# Editing a nanobody against adenosylmethionine decarboxylase

The target was adenosylmethionine decarboxylase from a Nitrososphaeria archaeon.

Target sequence: MDRWKIYLVMRPTSNRIDAGMRGLHLIVDMYGCGEDVLRDKNYIYNVLLELPDYLKLTRLSEPFVEEYDNPSPGVSGFVIIGESHISIHTFVEDGLATVDVYACKEFNVEDAILYLTMKFSPERFQKHILKRGD

Starting nanobody, numbered sequentially along the chain: EVQLVESGGGVVQPGGSLRLSCAASGFSIRNHELYWYRQAAGIERELIASISDDGRTKYVDSVKGRFTISRDNSENTMYLQMNSLRAEDTGLYYCAAAFSYGNDVQIYWGQGTLVTVSS

Modelled complex:
Amino acid sequence: MDRWKIYLVMRPTSNRIDAGMRGLHLIVDMYGCGEDVLRDKNYIYNVLLELPDYLKLTRLSEPFVEEYDNPSPGVSGFVIIGESHISIHTFVEDGLATVDVYACKEFNVEDAILYLTMKFSPERFQKHILKRGD
Amino acid sequence: EVQLVESGGGVVQPGGSLRLSCAASGFSIRNHELYWYRQAAGIERELIASISDDGRTKYVDSVKGRFTISRDNSENTMYLQMNSLRAEDTGLYYCAAAFSYGNDVQIYWGQGTLVTVSS
Repeated sequence: MDRWKIYLVMRPTSNRIDAGMRGLHLIVDMYGCGEDVLRDKNYIYNVLLELPDYLKLTRLSEPFVEEYDNPSPGVSGFVIIGESHISIHTFVEDGLATVDVYACKEFNVEDAILYLTMKFSPERFQKHILKRGD
Repeated sequence: EVQLVESGGGVVQPGGSLRLSCAASGFSIRNHELYWYRQAAGIERELIASISDDGRTKYVDSVKGRFTISRDNSENTMYLQMNSLRAEDTGLYYCAAAFSYGNDVQIYWGQGTLVTVSS
């Protein structure tokens, strides 16, 4: 029931983030990654520990990381940040790492991609950038 | 044909300097992200430095402060200035360029130039 609509006149701000956005979701699939890093549980744990700080996002928990070897080797992990998360899943035999970075505020997407490519050294990657709750 | 050709490698003593060049042909580097990778014997290639199309640079910790990546779009060439070289910097150095097509990014490689740091 909409008895009335409030006309919201927003003050111009030069470089402010739109207050209507609920979150920014970066999806990165990295191919041709080095197998040694993809199977290394501690490496994945440290990426999940470091990436929030690198993006100036607040980490709320220790990362949770598990090795998986059935049907094939890989590592899965995530960390809770703000009201969101970062997750990583590796598929060692495929040379593939899939990453979600979802935060309830804006973060530097290009910095995230650069960090990930420096950590995983992919031969190629696919990226998607989604606005959530807009 | 897309080609990246590295040059400037050689033998140098610890503490010395080298400048690597990466000459591109078959495309203009102007709109491409560029990279230097390093491969030591018996290990996988590692990304050590990157430079965006607008000039922003990033480095791994092991080379930060010692290496400088730069680009000259008018000469279609990228550089890596390597100072305070250490024995662990020995390896084959590759340049690479990122090609973006929609959401996909493909990375193309040069053939590599050898850097040997020996006492």

All structures and binding effects described here came from computation rather than measurement.

## 1. V105M and I107N

Two edits in the binder's CDR3 loop, V105M and I107N, were predicted to diminish binding sharply against the starting design, the first reference. V105 and I107 had rested against target F125 and E123, respectively, with hydrogen bonds joining their backbones. The variant had no reliable placement, perhaps because flexible methionine or polar asparagine disturbed this pairing.

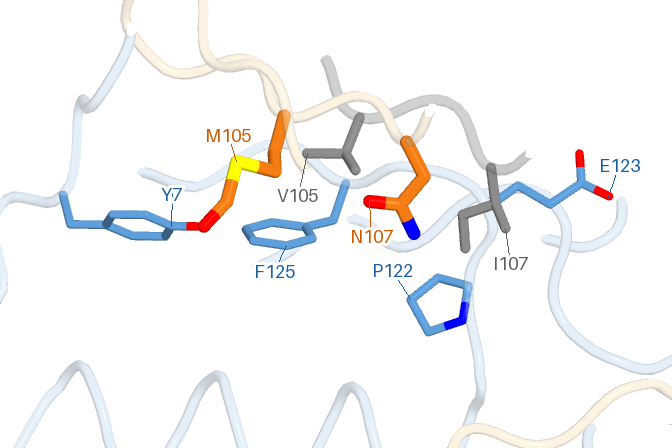
V105M and I107N near target E123 and F125, with old side chains gray, new ones orange and target residues blue. Throughout, dashed lines are the polar contacts of just the one model drawn; the text follows the consensus of the predictions, so the two can differ.

## 2. N103Q and V105D

With N103Q and V105D, the nanobody was far less likely to bind, by the model. In CDR3, N103 had hydrogen-bonded to target H128 and the backbone of K127. No dependable complex emerged; lengthening that side chain or putting a charge against target F125 may have been responsible.

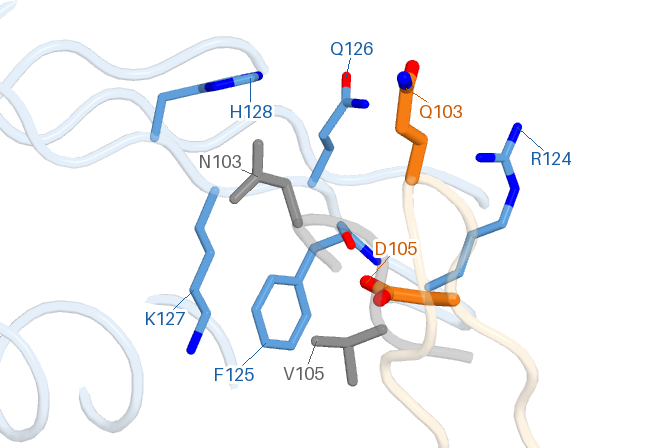
N103Q and V105D, overlaid on the reference pose, beside target F125, K127 and H128.

## 3. D53S and K58Y

The CDR2 edits D53S and K58Y improved predicted binding, and both entered the reference. Y58 traded lysine's salt bridge with target D111 for a hydrogen bond and lay against target Y54, L114 and M118. Position 53 made no consistent contact before or after, though shedding its charge could also have helped.

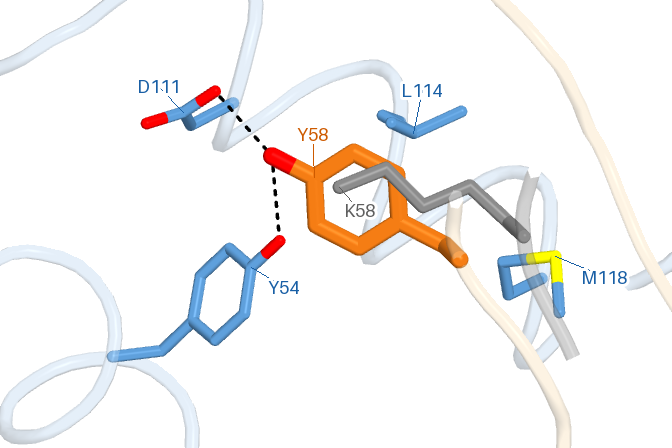
K58Y among target Y54, D111, L114 and M118.

## 4. D54W and V105F

Combining D54W in CDR2 with V105F was predicted to destabilize the complex severely. Binder D54 had no regular partner, whereas V105 sat against target F125. The variant could not be placed with confidence, so crowding by an aromatic ring was only a possible explanation.

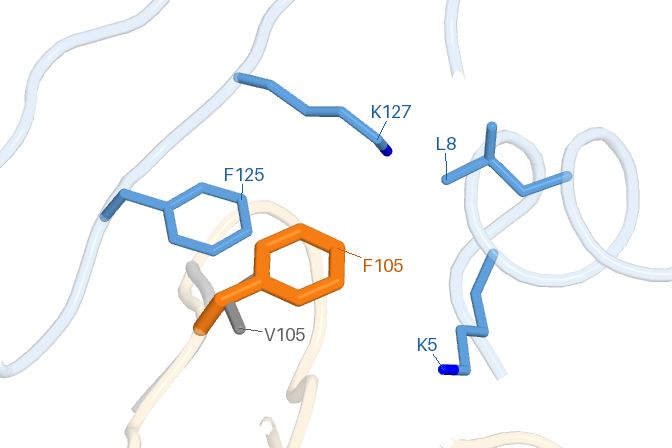
V105F near target K5, L8, F125 and K127.

## 5. H32R, E33I and F99L

A design with H32R and E33I in CDR1 and F99L in CDR3 outperformed in silico and became the reference. E33 had only grazed target L114, but I33 nestled against E110, I113 and L114 on a target helix. Binder Y35 gained a hydrogen bond to target T117, and S53 bonded to target E110, although some packing was lost elsewhere.

Replacing an acid with a hydrophobic residue plausibly suited this partly acidic, partly greasy patch. Positions 32 and 99 made no lasting contacts, but indirect contributions remained possible.

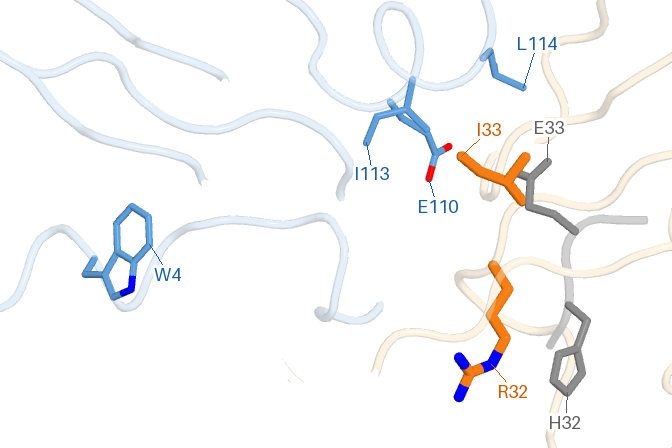
E33I and H32R with target E110, I113 and L114.

## 6. S53D and Y58K

Predicted binding was reduced by the reversions S53D and Y58K. Serine's hydrogen bonds to target E110 gave way to two neighboring negative charges. K58 touched target Y54 and M118 as tyrosine had, making repulsion at position 53 the likelier cause.

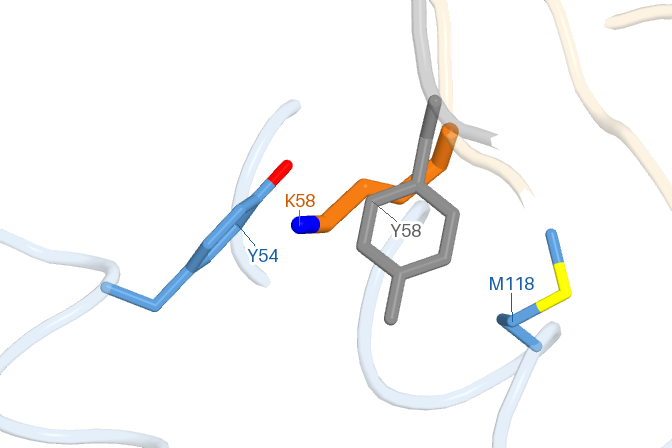
Y58K beside target Y54 and M118.

## 7. S50V and I107H

The design pairing S50V in CDR2 with I107H underperformed in silico. V50 leaned on target M118, and H107 contacted target E123 and F125, but without isoleucine's backbone-to-backbone bond. The binder shifted and Y35 lost its bond to target T117, suggesting that the added contact came at the cost of alignment.

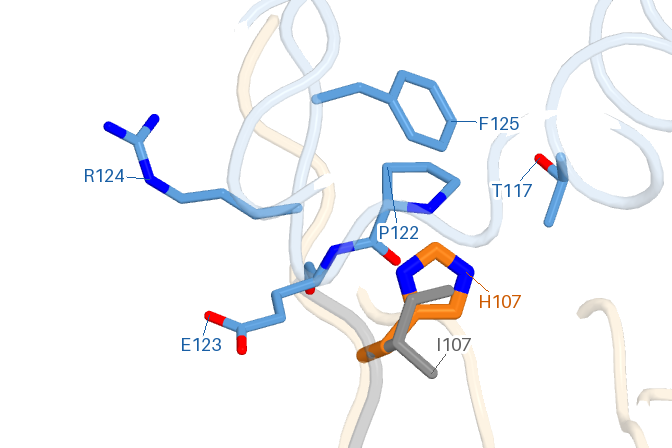
I107H near target T117, E123 and F125, with the old binder overlaid on the new pose.

## 8. I33E, D54S and I107L

Together, I33E, D54S and I107L greatly reduced predicted binding. L107 preserved the backbone pairing with target E123, and S54 removed a negative charge near target E110. E33, however, brought its own charge close to E110 and gave up isoleucine's fit against the helix, probably the main cost.

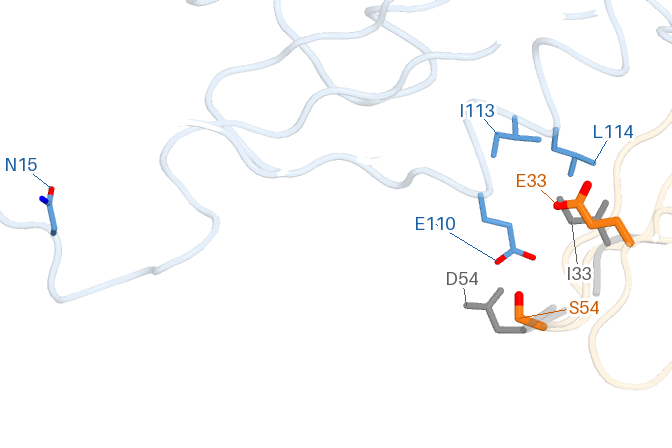
I33E and D54S near target E110, I113 and L114.

## 9. N31W and I33N

The CDR1 edits N31W and I33N left the nanobody less likely to bind, by the model. Position 31 had no stable partner either way. N33 retained contact with target L114 but not E110 or I113, and binder S53 lost its bonds to E110. Isoleucine may therefore have steadied the neighboring loop too.

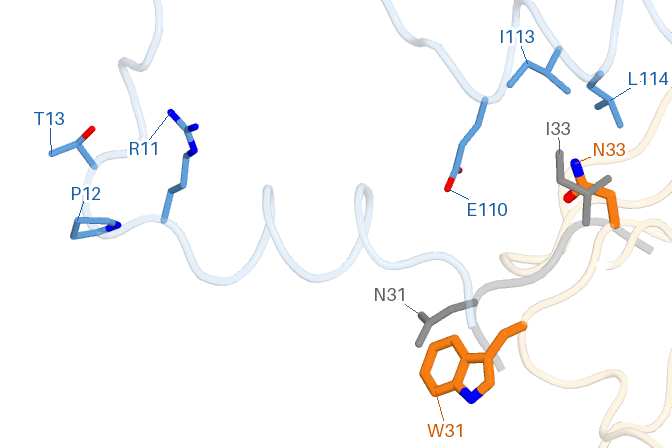
I33N and N31W with target residues including E110, I113 and L114.

## 10. S50L and S53H

S50L and S53H were predicted to destabilize the complex. L50 made fuller contact with target L114 and M118, but H53 merely brushed target E110, where serine had hydrogen-bonded. The binder moved, separating I33 from target E110 and breaking Y35's bond to target T117. These CDR2 sites seemed to have little room for larger residues.

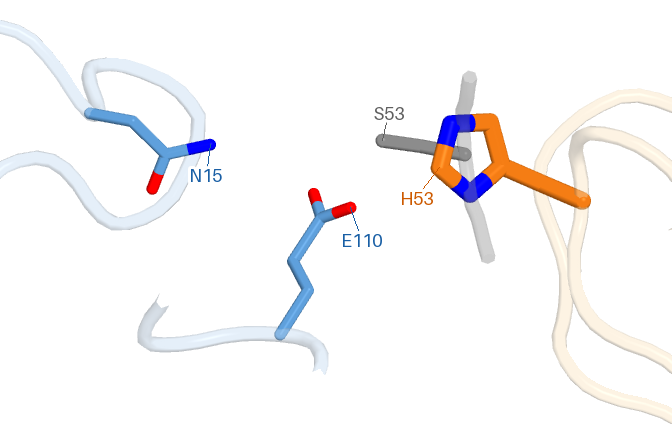
S53H beside target N15 and E110.

## 11. D54L and R56N

Predicted binding was essentially unchanged by D54L and R56N in CDR2, so neither was kept. L54 removed a negative charge near target E110. N56 replaced arginine's salt bridge to target D111 and bond to N108 with a hydrogen bond to D111, while I107 lost its backbone bond to target E123. Gains and losses may have canceled.

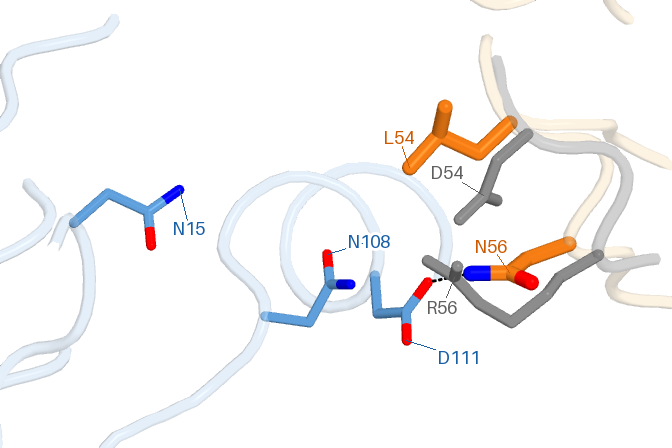
R56N and D54L near target N15, N108 and D111.

## 12. Y58K and D104S

Y58K, this time with D104S in CDR3, was predicted to boost binding, and both edits joined the reference. K58 reached target Y115 as well as Y54 and M118, while S104 kept aspartate's hydrogen bond to target Q126 without the charge. Binder S52 also settled against target L114, and framework V60 against M118. Either edit, or both, could have supplied the gain.

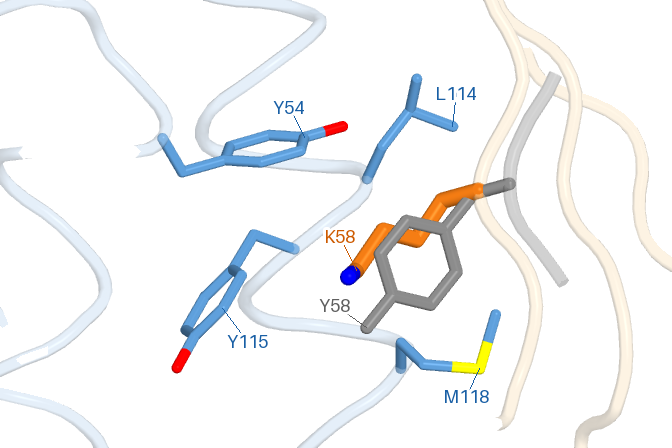
Y58K among target Y54, L114, Y115 and M118.

## 13. S50D, S52H and V105G

The design carrying S50D, S52H and V105G underperformed badly in silico. The two CDR2 serines had sat by target L114, and V105 against target F125 and K127. No convincing bound arrangement remained. Charge or bulk beside the helix could have interfered, as could losing valine's strand-favoring side chain.

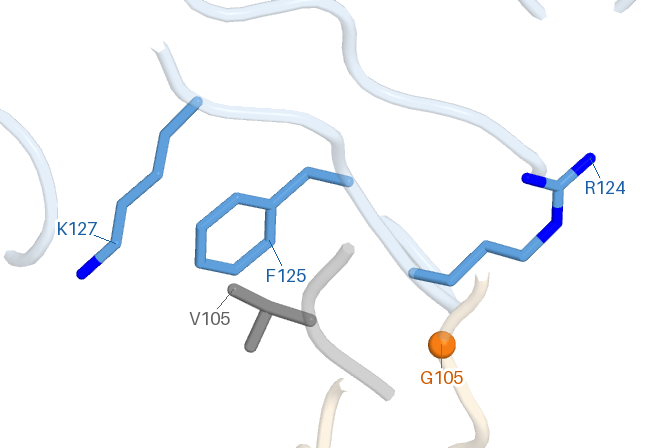
V105G, overlaid on the reference pose, by target R124, F125 and K127.

## 14. D54H and V105I

D54H with V105I was predicted to diminish binding. I105 kept valine's contacts, and H54 only skimmed target E110. Binder R56 exchanged its bond to target N108 for contacts with target Y54, and V60 lost touch with M118. These mixed changes did not clearly explain the decline.

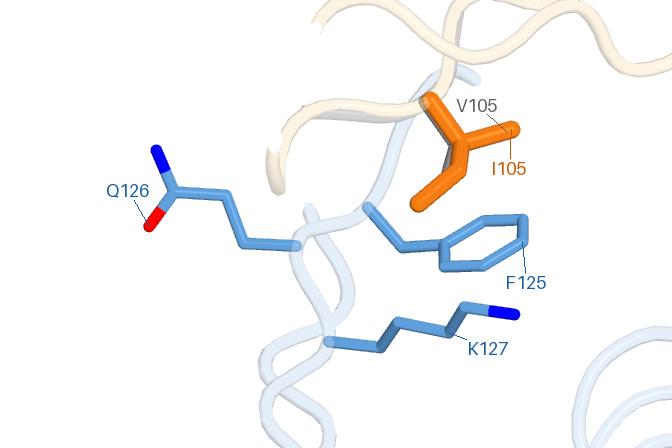
V105I beside target F125, Q126 and K127.

## 15. S52L and V105I

When V105I came with S52L instead, predicted binding was again reduced. I105 still held its partners, while L52 kept target L114 but lost E110. Binder I33 parted from target I113, and K58 from target Y54 and M118, hinting that leucine disturbed the fit along the helix. A cost from V105I could not be excluded.

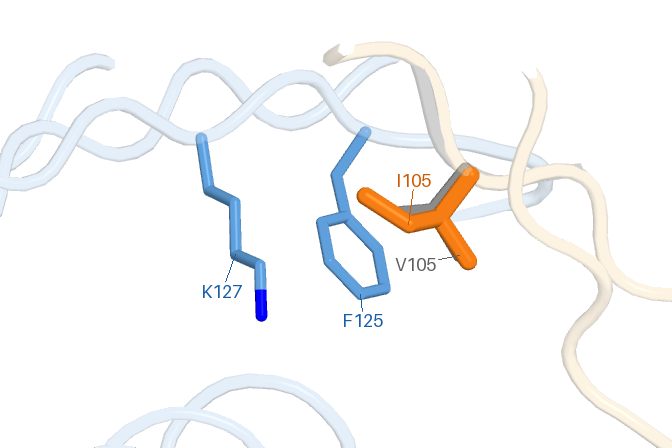
V105I with target F125 and K127.

## 16. S53E, K58R and S104D

By the model, S53E, K58R and S104D made the nanobody much less likely to bind. E53 faced target E110 with a like charge in place of hydrogen bonds, echoing design 6. R58 retained target Y54 but lost Y115 and M118, while D104 still bonded to target Q126. Repulsion and lost packing probably both contributed.

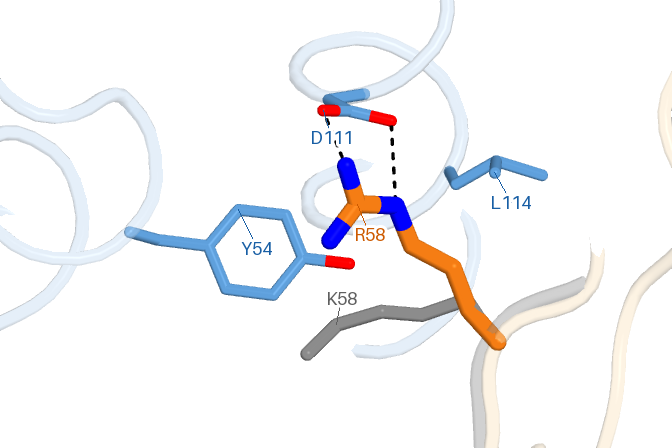
K58R near target Y54, D111 and L114, with the old binder overlaid on the new pose.

## 17. S52T, Y101D and S104D

S52T, Y101D and S104D were predicted to destabilize the complex greatly. The contacts offered little explanation: T52 and D104 kept their partners, and CDR3 position 101 had no persistent contact either way. Binder S50 gained target L114, while V60 lost M118. Two extra negative charges may have mattered.

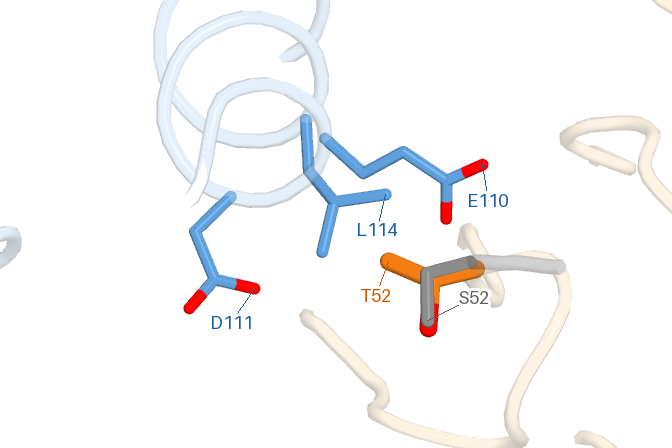
S52T beside target E110, D111 and L114.

## The resulting nanobody

Design 12 was the best overall, carrying H32R, E33I, D53S, F99L and D104S, with position 58 back at lysine. It far outperformed the starting nanobody in silico, though confidence in its predicted interface was moderate.

Final sequence: EVQLVESGGGVVQPGGSLRLSCAASGFSIRNRILYWYRQAAGIERELIASISSDGRTKYVDSVKGRFTISRDNSENTMYLQMNSLRAEDTGLYYCAAALSYGNSVQIYWGQGTLVTVSS

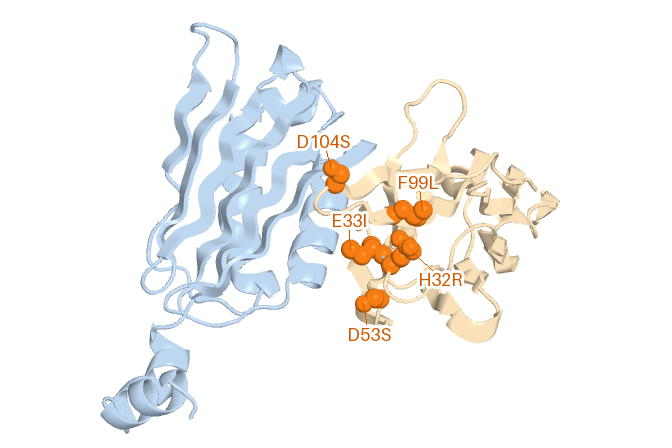
The final complex, with the target pale blue, the binder pale orange and side chains that differ from the start as orange spheres.

## What this target wants from a binder

The predictions favored a binder that gripped both a strand and a helix. Along the strand, binder N103, V105 and I107 paired with the backbones of target K127, F125 and E123, and small, neutral S104 bonded to target Q126. Valine looked safest at 105: every design replacing it underperformed, even with isoleucine, although each carried other edits.

At the helix, the predictions favored hydrophobic I33 against target E110 and I113, Y35 bonding to target T117, and small serines at binder positions 50, 52 and 53, the last bonding to E110. Binder L47, K58 and V60 gathered around target M118, with tyrosine also workable at 58. R56's salt bridge to target D111 appeared replaceable.

The modelled results argued against acids at 33 or 53 facing target E110, larger residues at those three serines, and extra contact gained at the expense of CDR3's backbone pairing.